# Nanobody design against a Sphaerisporangium rufum ATPase domain protein

The target is a histidine kinase/HSP90-like ATPase domain-containing protein from Sphaerisporangium rufum, possibly a single domain of it.

Target sequence: MTETAGTIGTVETMETAETGAVGRMPGIGRLAPAAVTDRTRSLYDLLAEWSRRTRVNVEVWAMPALPVADAVADAVYDVVAEVLRLVETHTAPRTLSFALTTGRGGLRLTICDDGRGAGPAGTARSAEIMKRCFRQVGGTLTVRAVAGEGLTVHGRIRP

Starting nanobody (VHH): QVQLQESGGGLVQPGGSLRLSCAASGFTFGESNFRWYRQAPGEEREFVAFIDPDEDQTNYADSVKGRFTISRDNGKNTLYLQMNSLKPEDTAVYFCVAMTEDFSISWGQGTQVTVSS

A model of the two together, with the target as the first chain:
């Protein structure tokens, strides 16, 4: 039994659910904050379906403990979707690591993979799209793409 | 260059305590997520604990919940794991692991904890 807590492939029974490793986390509970219900559920579903389809392990380090505004949740979702599309073009990704946190320091999103990507030129359009998503909600986002290395995306909305 | 260096491991009797430290450099510590992992001989690496940059979110493996406490000192760029009520099954090499915008995932070298009579 692989079991990295927060790792989608290791928190659950040995991938017996039809979703990827995300299906081993206690699902999005009915006790979750209201803003977390639909859109956080959608984010979990996006990651789980992507993991199942691509066979890339998604290691979830953190998901928000507090509700986030709908517009922010939509921006996060759109950035994550774009990252997942990019990582599908990478050579030999085995793990995508994800952390989304909220707290006194605001919102932080970090996503990275261990595949081999195309570098800055091949990533430029996606980077602009993702940066715009976060700008629209008052945040900033950086993208690190080095040819032959995995992608790192970090988004921030300060309190 | 990213560096993570664990320390504080050692030999301890069952029921004892240890405090592990992980000194970090080469990245923005205060913006980083951290985990502790452990690996016993012949076993896969196992998640132990998680802490976010603001210390607003912590998570623990069920096997250590209530006995271990993860913490961080952003002023000293140091991650900690306080381990109380240690059991022989806690015997493992313990690793600190960082996730930041500067790199994908970075692992320390590990520090041995041995719980034995």
């Amino acid at each position: 039994m692989t079991e990295t807590a927060g790792t989608i492939g290791t928190v659950e029974t040995m991938e017996t659910a039809e979703t990827g490793a995300v299906g081993r986390m206690p699902g999005i509970g009915r006790l979750a904050p209201a803003a977390v219900t639909d859109r956080t559920r959608s984010l979990y579903d996006l990651l789980a379906e992507w993991s199942r389809r691509t066979r890339v392990n998604v290691e979830v380090w953190a998901m928000p403990a507090l509700p986030v505004a709908d517009a922010v949740a939509d921006a996060v979702y759109d950035v994550v979707a774009e990252v997942l599309r990019l990582v599908e073009t990478h050579t030999a990704p085995r793990t995508l690591s994800f952390a989304l946190t909220t707290g006194r320091g605001g919102l932080r999103l970090t996503i990275c993979d261990d595949g081999r990507g195309a570098g800055p030129a091949g990533t430029a359009r996606s980077a602009e799209i993702m940066k715009r998503c976060f700008r629209q909600v008052g945040g900033t986002l950086t993208v690190r793409a080095v040819a032959g290395e995995g992608l790192t995306v970090h988004g921030r909305i300060r309190p | 260059q990213v560096q993570l260096q664990e320390s504080g491991g050692g030999l301890v009797q069952p029921g004892g305590s240890l405090r592990l430290s992980c000194a970090a450099s080469g990245f923005t510590f205060g913006e980083s997520n951290f985990r502790w992992y452990r690996q016993a001989p012949g076993e896969e690496r196992e998640f132990v604990a998680f802490i976010d940059p603001d210390e607003d979110q912590t998570n623990y493996a069920d096997s250590v919940k209530g006995r271990f406490t993860i913490s961080r000192d952003n002023g000293k760029n140091t991650l900690y794991l306080q381990m109380n009520s240690l059991k022989p099954e806690d015997t493992a090499v313990y690793f600190c692991v960082a996730m930041t915008e500067d790199f994908s995932i970075s692992w320390g070298q590990g520090t041995q904890v041995t719980v034995s009579s």

The site is a face of β-strands carrying target W61, A99, T110 and C112, along with the charged E59, R108 and R156, and bordered by the G103–G105 loop. The nanobody meets it with all three CDRs and framework residue Y37. Numbering is sequential along each chain, with no antibody scheme applied.

Nothing here is measured: the structures are computed, and every binding outcome is inferred from them.

## 1. D52L

D52L, in CDR2, is predicted to impair binding severely. The binder's aspartate rests against target T101, and with leucine the complex has no reliable placement. That one contact does not explain so large an effect, though the aspartate may help shape the CDR2 turn.

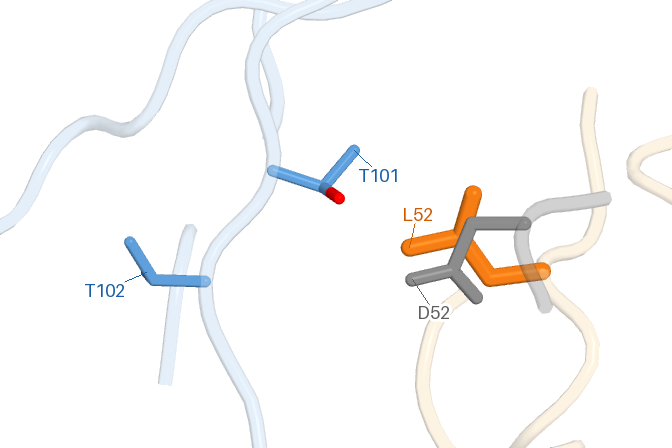
D52L beside target T101 and T102, with the old side chain in gray, the new one in orange and target residues in blue. Dashes in these pictures mark polar contacts in a single prediction; the text goes by what most predictions agree on, which may be fewer bonds.

## 2. D54P

With D54P, also in CDR2, predicted affinity decreases sharply. The aspartate forms a salt bridge with target R108 and a hydrogen bond to the backbone of target G105, while its own backbone bonds to target R104. The variant yields no trustworthy pose. Proline removes both the charge and the backbone NH and restricts the turn, and this variant cannot separate those effects.

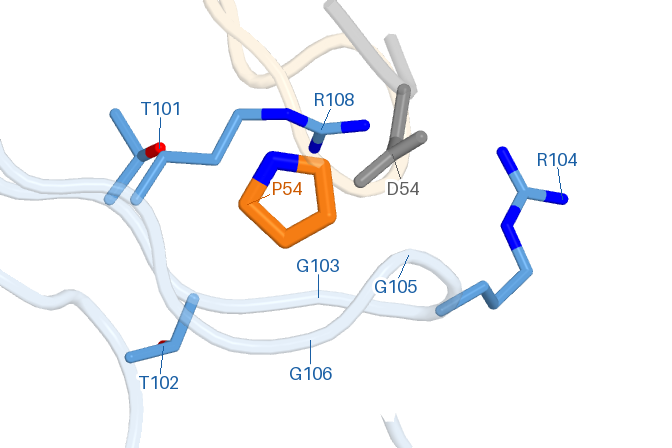
D54P laid onto the earlier design's pose, with target residues T101 to G106 and R108.

## 3. Q57T

The modelled interface deteriorates with Q57T. This CDR2 glutamine hydrogen-bonds to the backbone of target M63, whereas threonine only grazes target T102. The pose shifts and binder F50 gains contact with target T101, without making up the loss. Threonine is probably too short to reach M63.

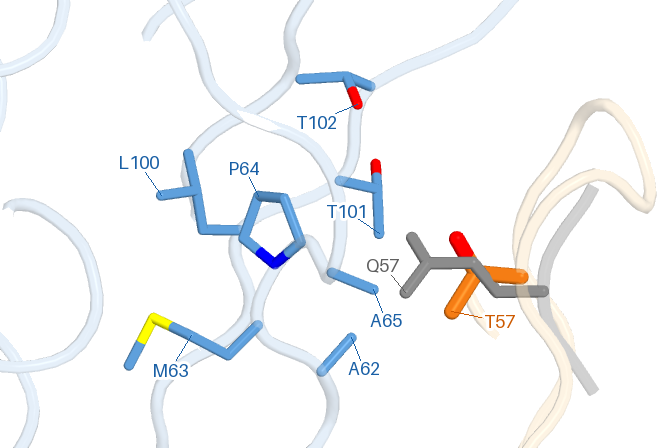
Q57T with target A62 to A65 and L100 to T102.

## 4. T100S

T100S, in CDR3, is predicted to boost binding greatly. Threonine and serine both only brush target T110 and T152, so the contacts do not account for the gain. The pose does shift, and losing the branching methyl may let the loop settle more comfortably. T100S is carried forward as the running best.

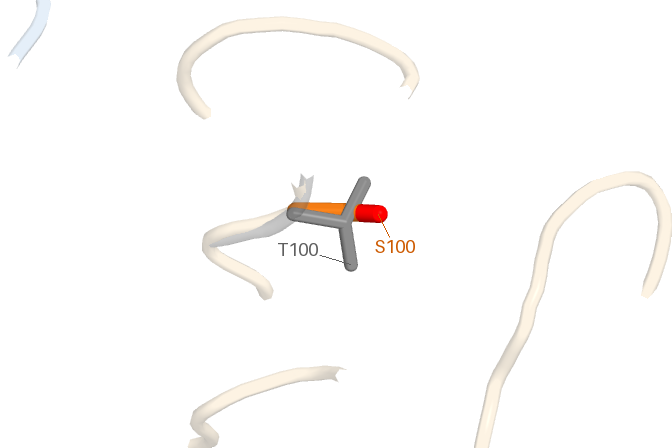
T100S with the old binder laid onto the new pose and no target residue near enough to draw.

## 5. R35M

Predicted binding is weaker with R35M. The CDR1 arginine makes a salt bridge with target E59, hydrogen-bonds to the backbone of target V60 and lies against target W61. Methionine keeps only the W61 contact.

In the shifted pose, binder Y37 and N59 gain hydrogen bonds to W61, and binder F50 reaches target T101. However, binder N33 and V97 leave W61, and binder M99 leaves target A99. The arginine's polar end seems to help hold the binder in register.

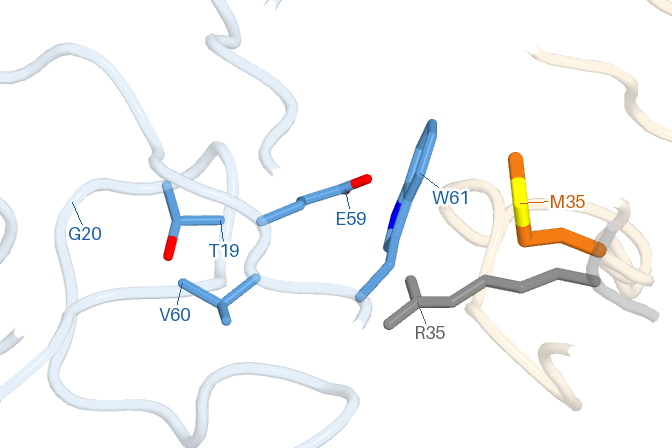
R35M with target T19, G20, E59, V60 and W61.

## 6. R35G

R35G is predicted to diminish binding. Glycine gives up the bonds to target E59 and V60 and hardly reaches target W61. The binder shifts, its F50 meeting target T101 and its N59 bonding to the W61 backbone. Both replacements at position 35 lack the guanidinium group, which suggests that it supplies something nonpolar contact cannot.

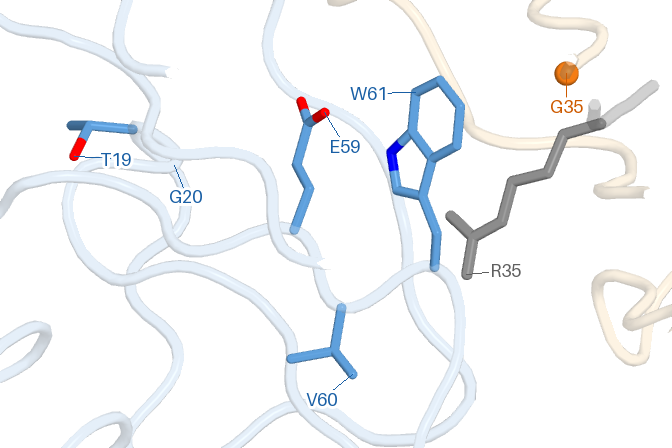
R35G with target T19, G20, E59, V60 and W61.

## 7. F50L

The modelled interface deteriorates badly with F50L. The CDR2 phenylalanine sits against target W61 and A62, and the leucine variant cannot be placed with confidence. Leucine is also hydrophobic, so the size and flat shape of the ring probably matter beside the tryptophan.

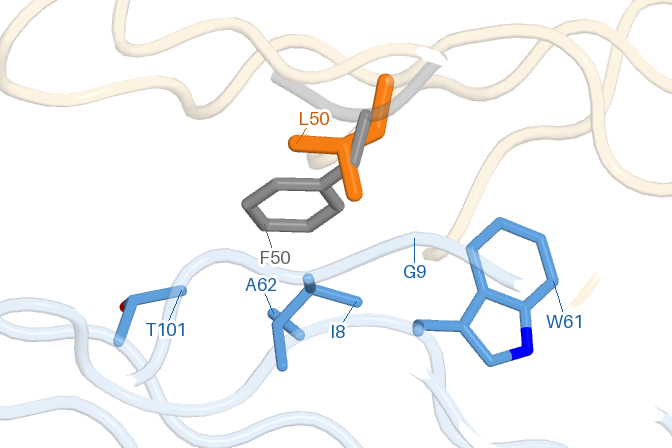
F50L with target I8, G9, W61, A62 and T101.

## 8. S104P

For S104P, in CDR3, predicted binding is much weaker. The binder's serine contacts target C112, and no dependable pose emerges with proline. Its rigid ring may prevent the loop from lying along the target's strands.

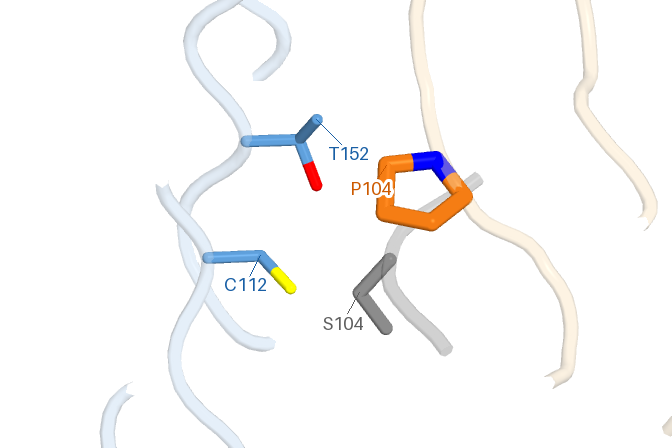
S104P with target C112 and T152.

## 9. A98G

Predicted affinity is essentially unchanged by A98G. Alanine and glycine at this CDR3 position both make only marginal contact with target W61. The pose moves and binder I105 loses contact with target S97, at no evident cost. The methyl appears to contribute little, and the running best keeps its alanine.

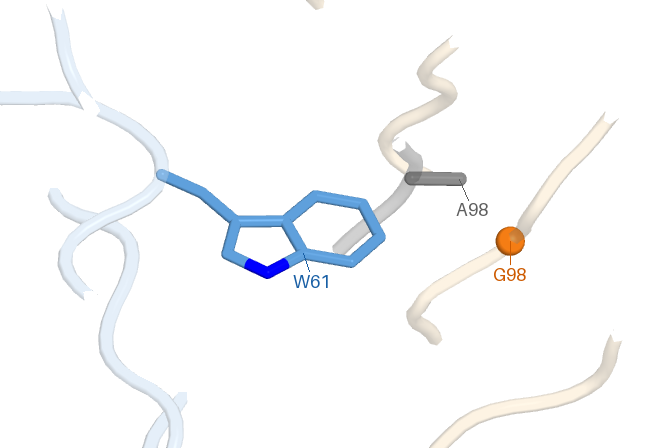
A98G beside target W61.

## 10. S100K

S100K is predicted to impair binding substantially. Serine's light touch on target T110 and T152 disappears, the pose shifts, and lysine finds no consistent partner. A long, positive side chain may be hard to accommodate near a face that already carries several arginines.

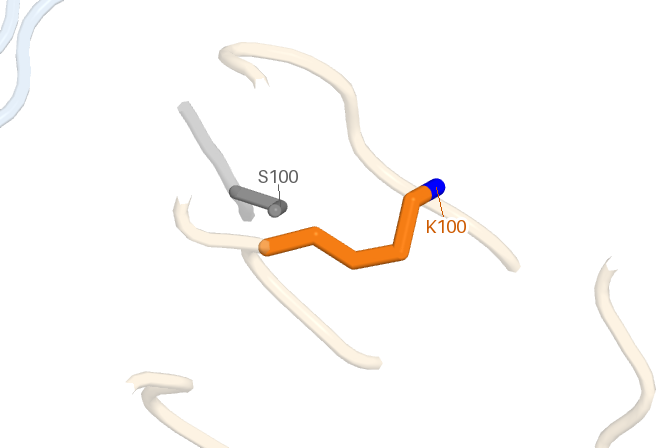
S100K, with no target residue near enough to draw.

## 11. P53M

Predicted affinity decreases steeply with P53M. Methionine contacts target R108 just as the CDR2 proline does, but the pose shifts and binder D56 loses both its salt bridge and its hydrogen bond with target R104. The proline's likely contribution is a loop shape that presents D56 to that arginine.

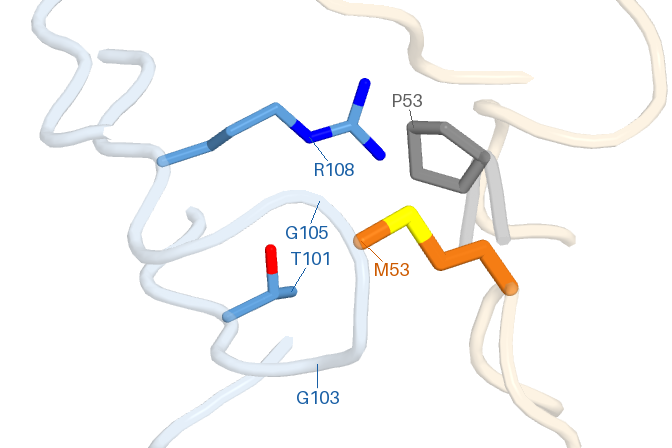
P53M with target T101, G103, G105 and R108.

## 12. S100R

S100R is predicted to diminish binding greatly. Arginine trades serine's faint contacts with target T110 and T152 for no lasting contact, and binder I105 leaves target S97 as the pose moves. With serine ahead of threonine, and lysine and arginine far behind serine, position 100 seems to favor a small, neutral residue. Length and charge remain confounded.

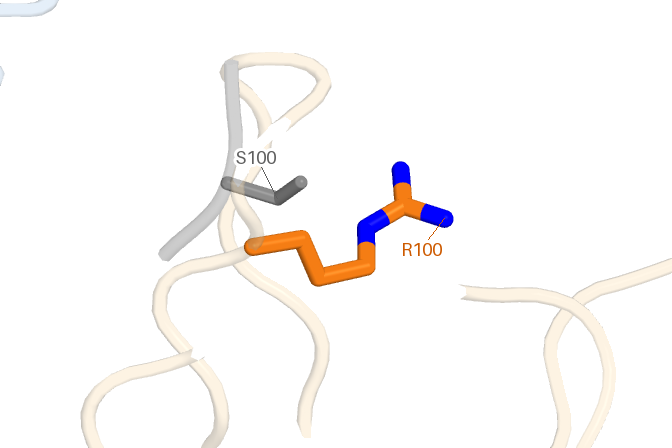
S100R, with no target residue near enough to draw.

## 13. D54Y

D54Y leaves predicted binding about level. Tyrosine keeps the backbone hydrogen bond to target R104, and replaces the aspartate's bonds to target G105 and R108 with packing against both. In the shifted pose, binder E31 gains a backbone hydrogen bond to R108, binder F50 meets target T101, and binder D56 meets target T102. Binder P53 loses R108, and binder I105 loses target S97.

The salt bridge is therefore replaceable in the model, which suggests that D54P suffers mainly from its effect on the backbone. The running best retains D54.

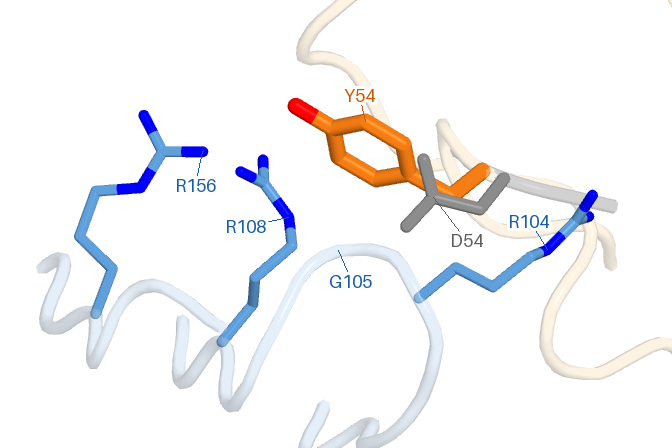
D54Y with target R104, G105, R108 and R156.

## 14. N33F

The modelled interface improves with N33F. The CDR1 asparagine contacts only target W61, while phenylalanine also reaches target A99, T101, R108 and T110. The ring plausibly fills space over the short side chains of the sheet, between the tryptophan and the arginine. The pose shifts and binder I105 loses target S97. N33F joins T100S in the running best.

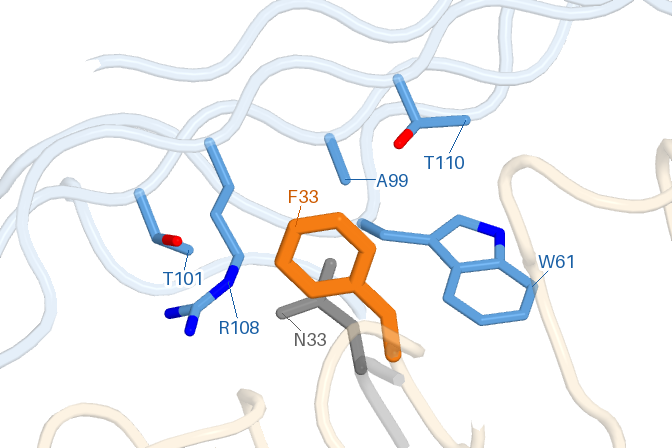
N33F with target W61, A99, T101, R108 and T110.

## 15. S104G

Predicted affinity increases with S104G. Serine's contact with target C112 gives way to a hydrogen bond from the glycine backbone to target T152. As the pose adjusts, binder M99 gains target F98 and binder I105 regains target S97, although binder F33 loses target T110. Taken with S104P, this suggests that CDR3 benefits from backbone freedom here. S104G is added to the running best.

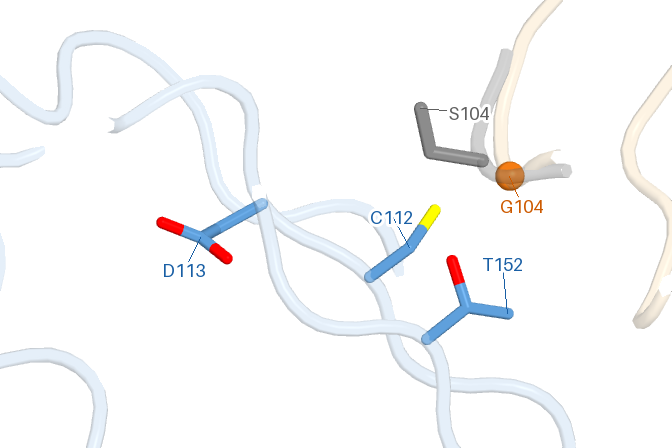
S104G with target C112, D113 and T152.

## 16. M99T

Predicted binding is far weaker with M99T. The CDR3 methionine spans target W61, S97, F98, A99 and T110, while threonine merely skims W61 and T110. In the shifted pose, binder F33 loses W61 and target T101, and binder V97 loses W61. New contacts from binder F33, Y37 and F50 to target T110, E59 and A99, respectively, do not compensate. A short, polar side chain apparently leaves the center of the interface underfilled.

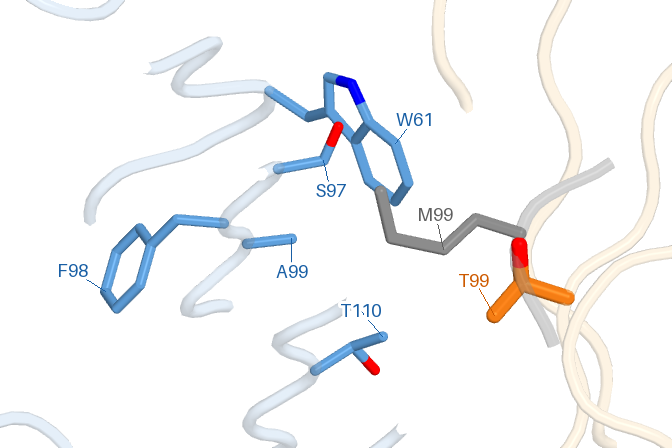
M99T with target W61, S97, F98, A99 and T110.

## The best design

The best design carries N33F+T100S+S104G. Its predicted binding is much stronger than that of the starting nanobody, and its interface is modelled with confidence.

Final sequence: QVQLQESGGGLVQPGGSLRLSCAASGFTFGESFFRWYRQAPGEEREFVAFIDPDEDQTNYADSVKGRFTISRDNGKNTLYLQMNSLKPEDTAVYFCVAMSEDFGISWGQGTQVTVSS

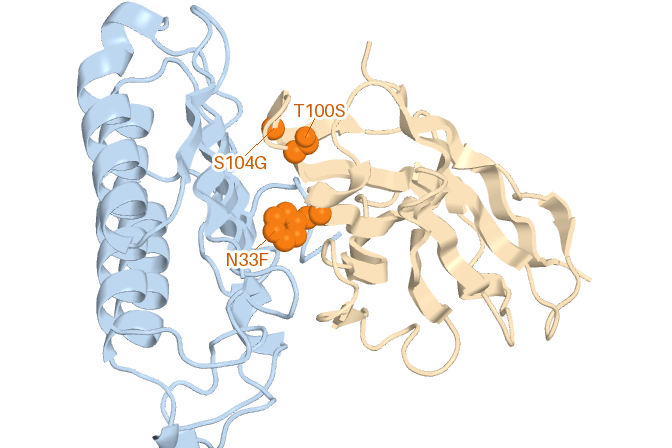
The whole final complex, with the target in pale blue, the binder in pale orange and the side chains that differ from the start as orange spheres.

## What this target wants from a binder

The predictions favor broad hydrophobic coverage of target W61 and the neighboring strands. Binder F33, F50, V97, M99 and I105 all contact that tryptophan, and the variants support aromatic rings at 33 and 50 and a long, nonpolar side chain at 99.

Around this core, they favor keeping binder R35 and Q57, which bond to the backbones of target V60 and M63. Acidic binder residues meet the target's arginines, E31 pairing with R108 and R156, and D56 with R104, although neither is varied directly. CDR2 does best with D52 and P53 intact, while position 54 accepts aspartate or tyrosine. In CDR3, the preference is for serine at 100 and glycine at 104, with alanine or glycine at 98.

The changes to avoid, on these predictions, are proline at binder positions 54 and 104, lysine or arginine at 100, leucine at 52, methionine at 53, and smaller side chains at 35, 50, 57 and 99.